# Interface substitutions in a minibinder against superoxide dismutase

The target is superoxide dismutase [Cu-Zn].

Target sequence: MTFSRLLIAALMLASMPAMAAEKVVAVRAISEAGSGKIIGIIKLSDSEQGLVIAPDLAELPPGQRGFHIHENPNCDALEKDGKKVAGLGAGGHYDPARSSRHEGPSGAGHSGDLPALAVAADGSADQPVVASRLKLADVINRAIVIHAGSDNYSDNPLPLGGGGARIACGIIE

Starting binder sequence: QSRRSRRIRRRLLRAMLEYFPMLGYGTDPASRAGFAEIFRELFAGFTDEDLEELYAFIQRRIRARQ

All structures and effects on binding described here are computational predictions, not measurements.

## 1. D50T+R60F+R61K

These substitutions lie in binder helix 3, where D50 forms a salt bridge with target R28, R61 forms another with target D56, and R60 has no persistent partner. The combination is predicted to be deleterious, and the binder can no longer be placed reliably. Losing the charge at position 50 and shortening the basic side chain at 61 may both contribute.

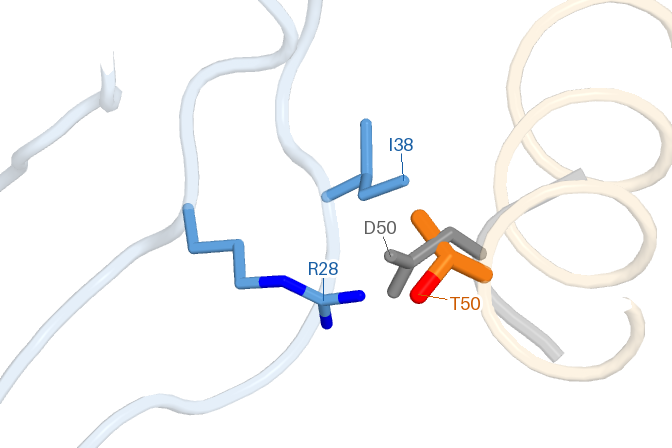
D50T beside target R28 and I38, with the old side chain gray, the new one orange and target residues blue. Throughout, dashed lines are the polar contacts of just the one model drawn; the discussion ignores those that don't recur across predictions.

## 2. L54Y

Binder L54, in helix 3, only grazes target I38 and I41. With tyrosine, the modelled interface deteriorates and the binding mode becomes uncertain. The ring may be too large for the space between helix and target.

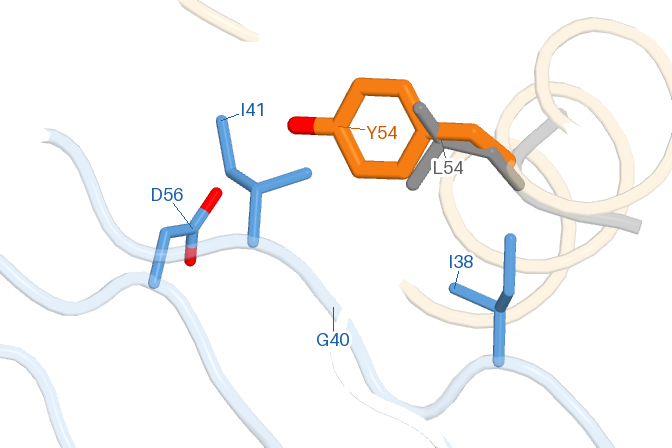
L54Y with target I38, G40, I41 and D56.

## 3. Y25R+I38W+L54R

Binder loop residue Y25 hydrogen-bonds to target E22 and rests against E22 and K43. Binder I38, in helix 2, has no consistent contact, and L54 lies near target I38 and I41. This design comes out behind in the prediction, without a dependable placement. Arginine may be unwelcome beside a lysine or a nonpolar patch, but the effects cannot be separated.

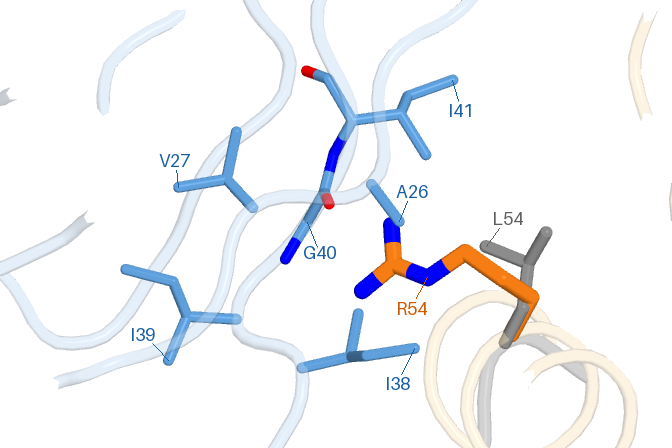
L54R with target A26, V27 and I38 to I41.

## 4. R61Q

Glutamine replaces the helix 3 arginine that pairs with target D56. Predicted binding is reduced, and no well-defined complex emerges. Glutamine can donate hydrogen bonds but is uncharged, which suggests that the salt bridge helps position the helix.

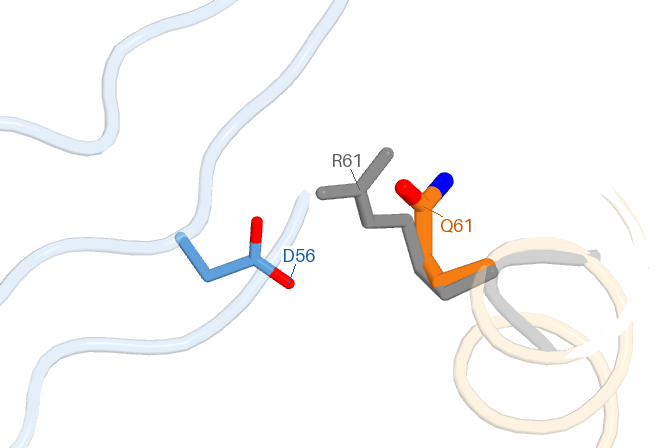
R61Q beside target D56.

## 5. F20M+F43Q+R61Y

In the parent sequence, F20 of helix 1 lies against target I41, F43 of helix 2 covers target V24, and R61 pairs with target D56. Their replacement is predicted to destabilize the complex. The new geometry is unresolved, though losing nonpolar packing together with a salt bridge is a plausible cause.

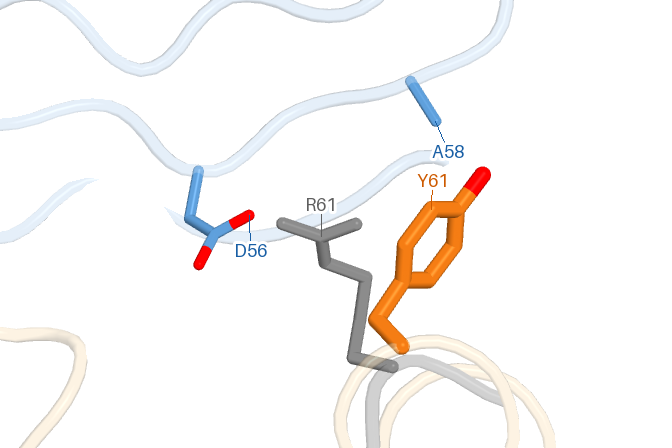
R61Y with target D56 and A58.

## 6. L23A+F43L+F57I

Binder L23, in helix 1, brushes target D56, F43 contacts target V24, and F57 of helix 3 lies across target I39, G40 and D56. The modelled interface deteriorates, leaving the binder's position in doubt. Every replacement is smaller, so together they probably cover the target's strands less well.

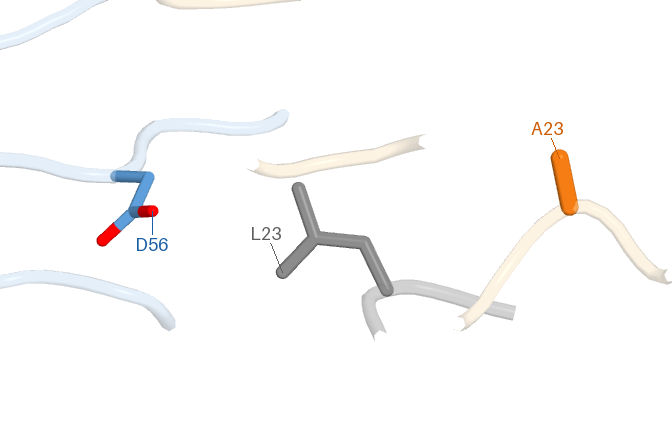
L23A beside target D56.

## 7. G34R+G45S+F46M

Binder G34, in helix 2, makes no regular contact. In the following loop, G45 skims target E173 and F46 rests on target A26. The design comes out far ahead in the prediction and becomes the parent sequence.

R34 forms a salt bridge with target E22, S45 has no lasting partner, and M46 lightly touches target A26 and I38. Elsewhere, binder I38 and F39 settle onto target V24, and E53 hydrogen-bonds to the backbone of target I38. The new charge pair is an attractive explanation, but no design isolates it.

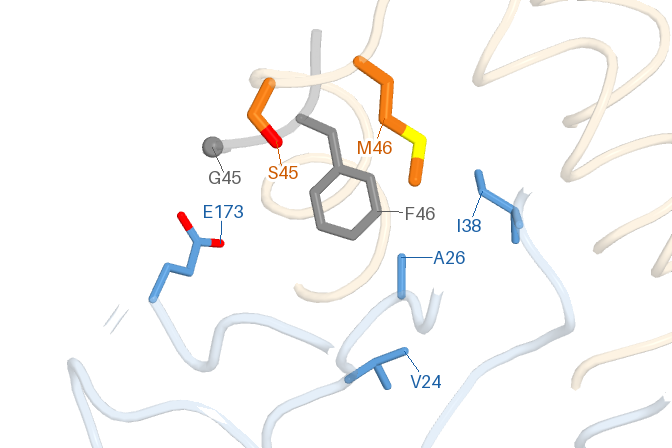
G45S+F46M with target V24, A26, I38 and E173.

## 8. Y25H

The binder's loop tyrosine lies against target E22 and K43 and hydrogen-bonds to the former. Histidine here is predicted to be strongly deleterious, and no trustworthy arrangement is found. Its smaller, more polar ring probably cannot reproduce the tyrosine's reach or packing.

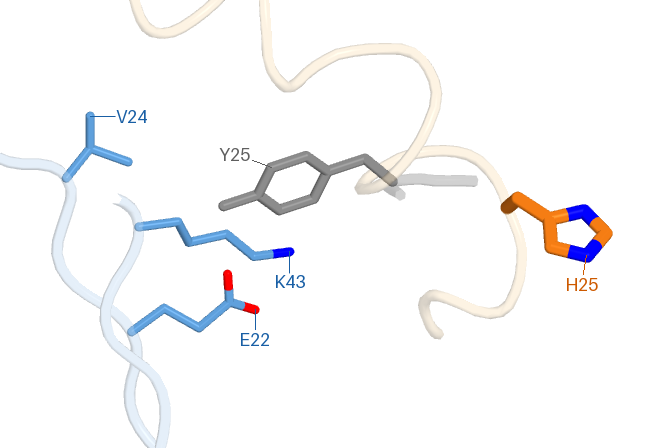
Y25H with target E22, V24 and K43.

## 9. L42Y

Binder L42, in helix 2, makes only glancing contact with target V24 and A26. Predicted binding is greatly reduced by tyrosine. The ring meets target K23 and V24, so it does reach the surface, but its bulk may keep the helix from seating properly.

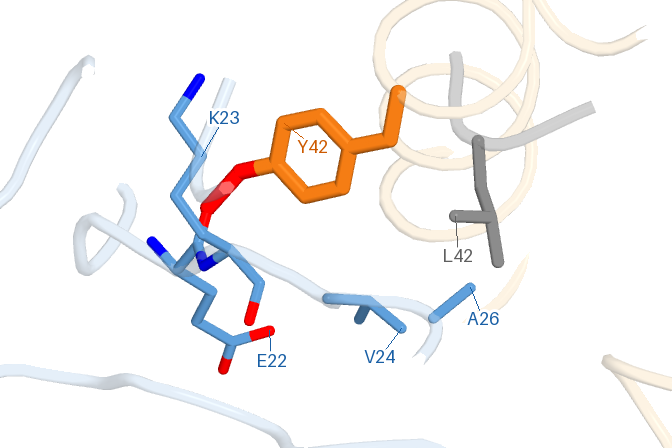
L42Y with target E22, K23, V24 and A26.

## 10. E53Q

E53 in binder helix 3 forms a salt bridge with target R28, leans on target K37 and I38, and hydrogen-bonds to the latter's backbone. The substitution is predicted to be beneficial and is carried forward. Q53 keeps the backbone bond and the K37 contact. Binder R34 adds packing and a backbone hydrogen bond with target E22, and M46 closes onto target I38, while F39 leaves target V24. The lost salt bridge appears dispensable, perhaps because binder D50 already pairs with R28.

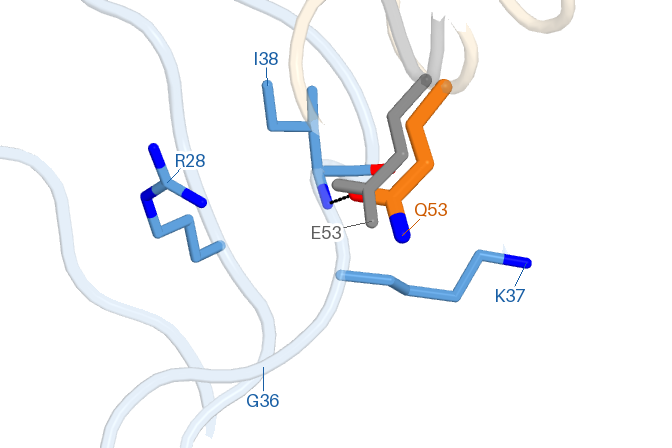
E53Q with target R28, G36, K37 and I38.

## 11. Y19F+Y25W+D50Y

Y19 in binder helix 1 contacts target I41 and hydrogen-bonds to target D56. Y25 engages target E22 and K43, and D50 pairs with target R28 while touching target I38. Together, the substitutions are predicted to destabilize the complex. F19 now rests on target D56, W25 on I41 and K43, and Y50 on R28. Aromatic packing seemingly fails to compensate for the lost hydrogen bonds and salt bridge.

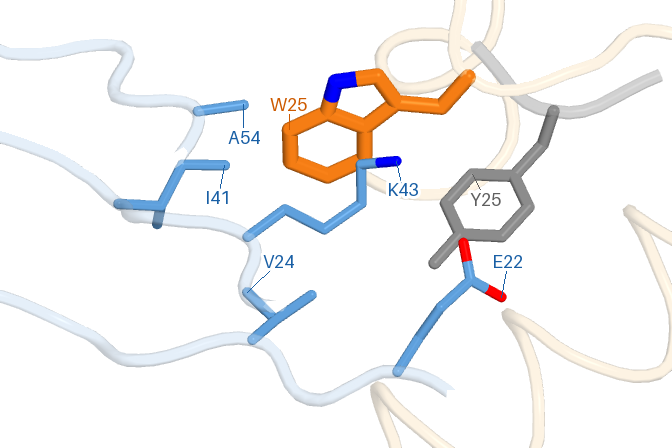
Y25W with target E22, V24, I41, K43 and A54.

## 12. L23I+Y25I+L54Y

Binder L23 now contacts target I41, and its backbone hydrogen-bonds to target K43. Y25 sits against target E22 and K43, and L54 against target I38. The modelled interface deteriorates sharply. The binder shifts, bringing I23 onto target D56, I25 onto K43 and Y54 onto G40, while R34 loses some of its hold on target E22. Designs 2 and 8 make positions 54 and 25 plausible contributors.

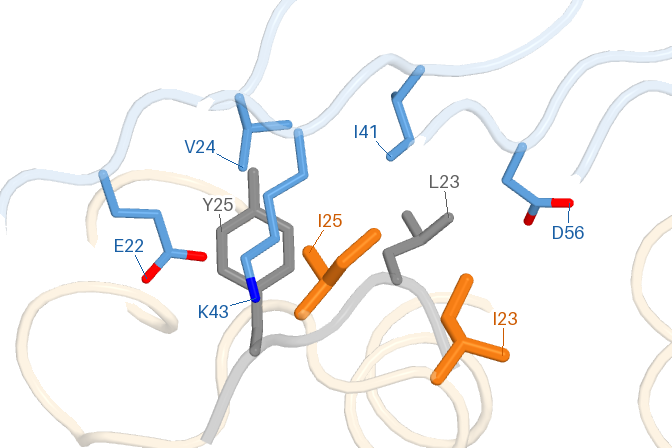
L23I+Y25I with target E22, V24, I41, K43 and D56.

## 13. L42K

In the current parent sequence, L42 sits on target V24 and A26. Lysine comes out far behind in the prediction. It scarcely reaches target V24 and E173, binder E41 loses a salt bridge with target K23, and R34 loses contacts with target E22. A charged side chain probably suits this nonpolar patch poorly. Taken with L42Y, this suggests that both shape and hydrophobicity matter.

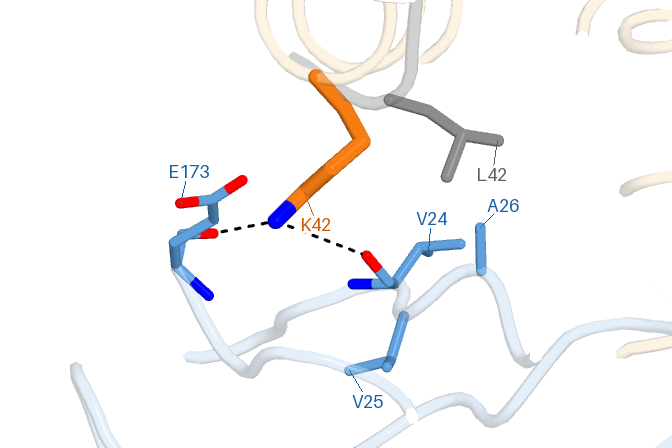
L42K with target V24, V25, A26 and E173.

## 14. Y19N

Binder Y19 lies on target I41 and hydrogen-bonds to target D56. With asparagine, predicted binding is reduced. N19 makes no sustained contact, presumably because it is too short. Binder L23 also loses its hold on target I41 and K43, and Y25 its hydrogen bond to target E22, although F35 gains packing against target E22 and K43.

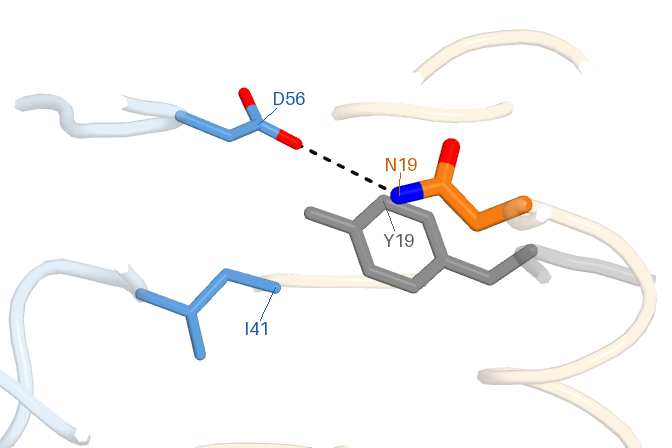
Y19N with target I41 and D56.

## 15. I38W

Binder I38 rests on target V24 from helix 2. Tryptophan is predicted to destabilize the complex severely. The indole lies against target E22 and K43 instead, and the binder moves, taking Y19 and L23 off target I41. The ring is probably too large to fit over V24 in the parent arrangement.

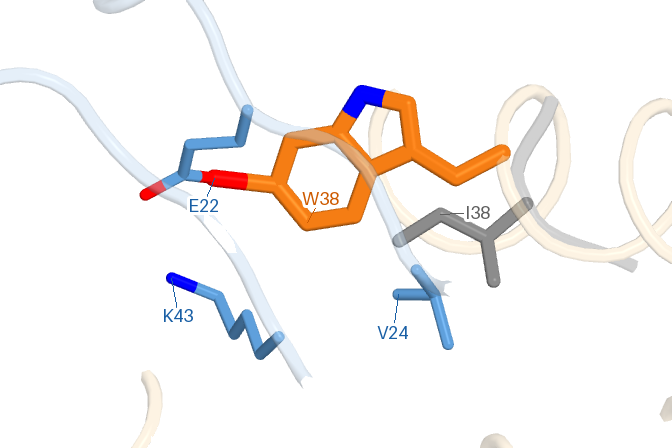
Binder I38W with target E22, V24 and K43.

## 16. Q53V

Binder Q53 touches target K37 and hydrogen-bonds to the backbone of target I38. The modelled interface improves with valine, and this design becomes the parent sequence. V53 gives up the hydrogen bond and packs against target I38. In helix 1, F20 gains contacts with target V24, I41 and K43, while Y19 and L23 leave I41. A compact nonpolar residue may suit the target isoleucine better than either polar one, though the helix 1 repacking could also contribute.

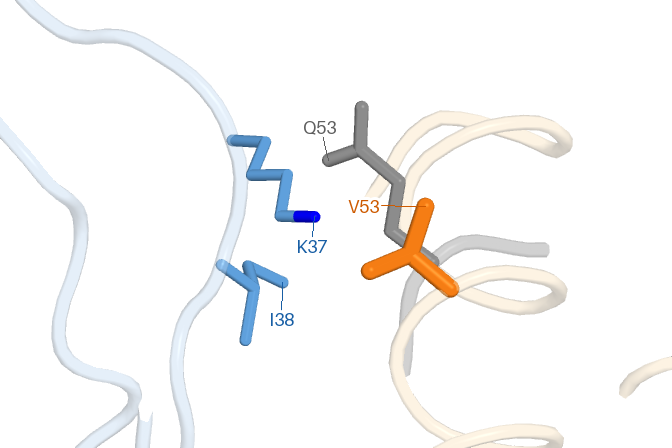
Q53V with target K37 and I38.

## 17. I38N

Binder I38 now lies against both target E22 and V24. Asparagine is predicted to be deleterious. N38 still touches V24, but binder F20 loses its packing on target V24, I41 and K43, despite new contacts from L23, Y25 and R34. A polar amide is probably a poorer partner for valine than isoleucine is.

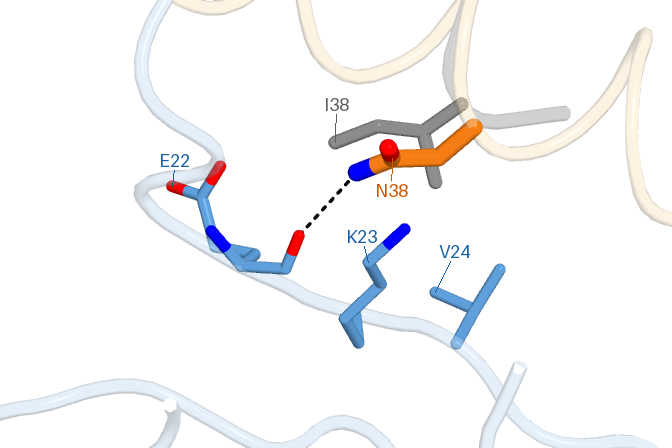
Binder I38N with target E22, K23 and V24.

## What the predictions favor

The best design is design 16, which carries G34R+G45S+F46M+E53V relative to the start. It comes out far ahead of the starting sequence in the prediction, with a confidently modelled interface.

Final binder sequence: QSRRSRRIRRRLLRAMLEYFPMLGYGTDPASRARFAEIFRELFASMTDEDLEVLYAFIQRRIRARQ

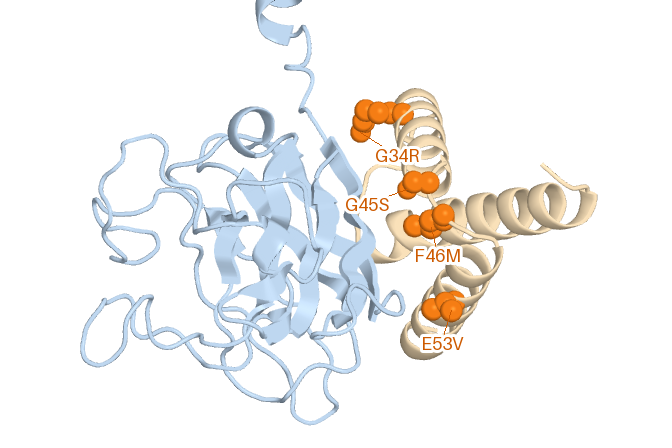
The final complex, with the target pale blue, the binder pale orange and side chains that differ from the start as orange spheres.

The predictions favor a closely fitted nonpolar center over the target's strands. Medium-sized aliphatic residues suit binder positions 38 and 42, which together cover target V24 to A26. Binder F20 spans target V24, I41 and K43, and F57 covers target I39, G40 and D56 to A58, although neither ring is tested alone. Target I38 is met by binder M46 and V53, and position 53 prefers valine to glutamine, and glutamine to glutamate.

Around this center, the favored design offers complementary charges: R34 for target E22, D50 for target R28, and R61 for target D56 and D126. Of these, only R61 is supported by a single substitution. Tyrosine is preferred at binder position 19, where it hydrogen-bonds to target D56, and at 25, where it lies against target K43.

The predictions disfavor bulky aromatics at binder positions 38, 42 and 54, asparagine at 38 or lysine at 42, shorter polar replacements for the tyrosines at 19 and 25, and removal of the charge at 61.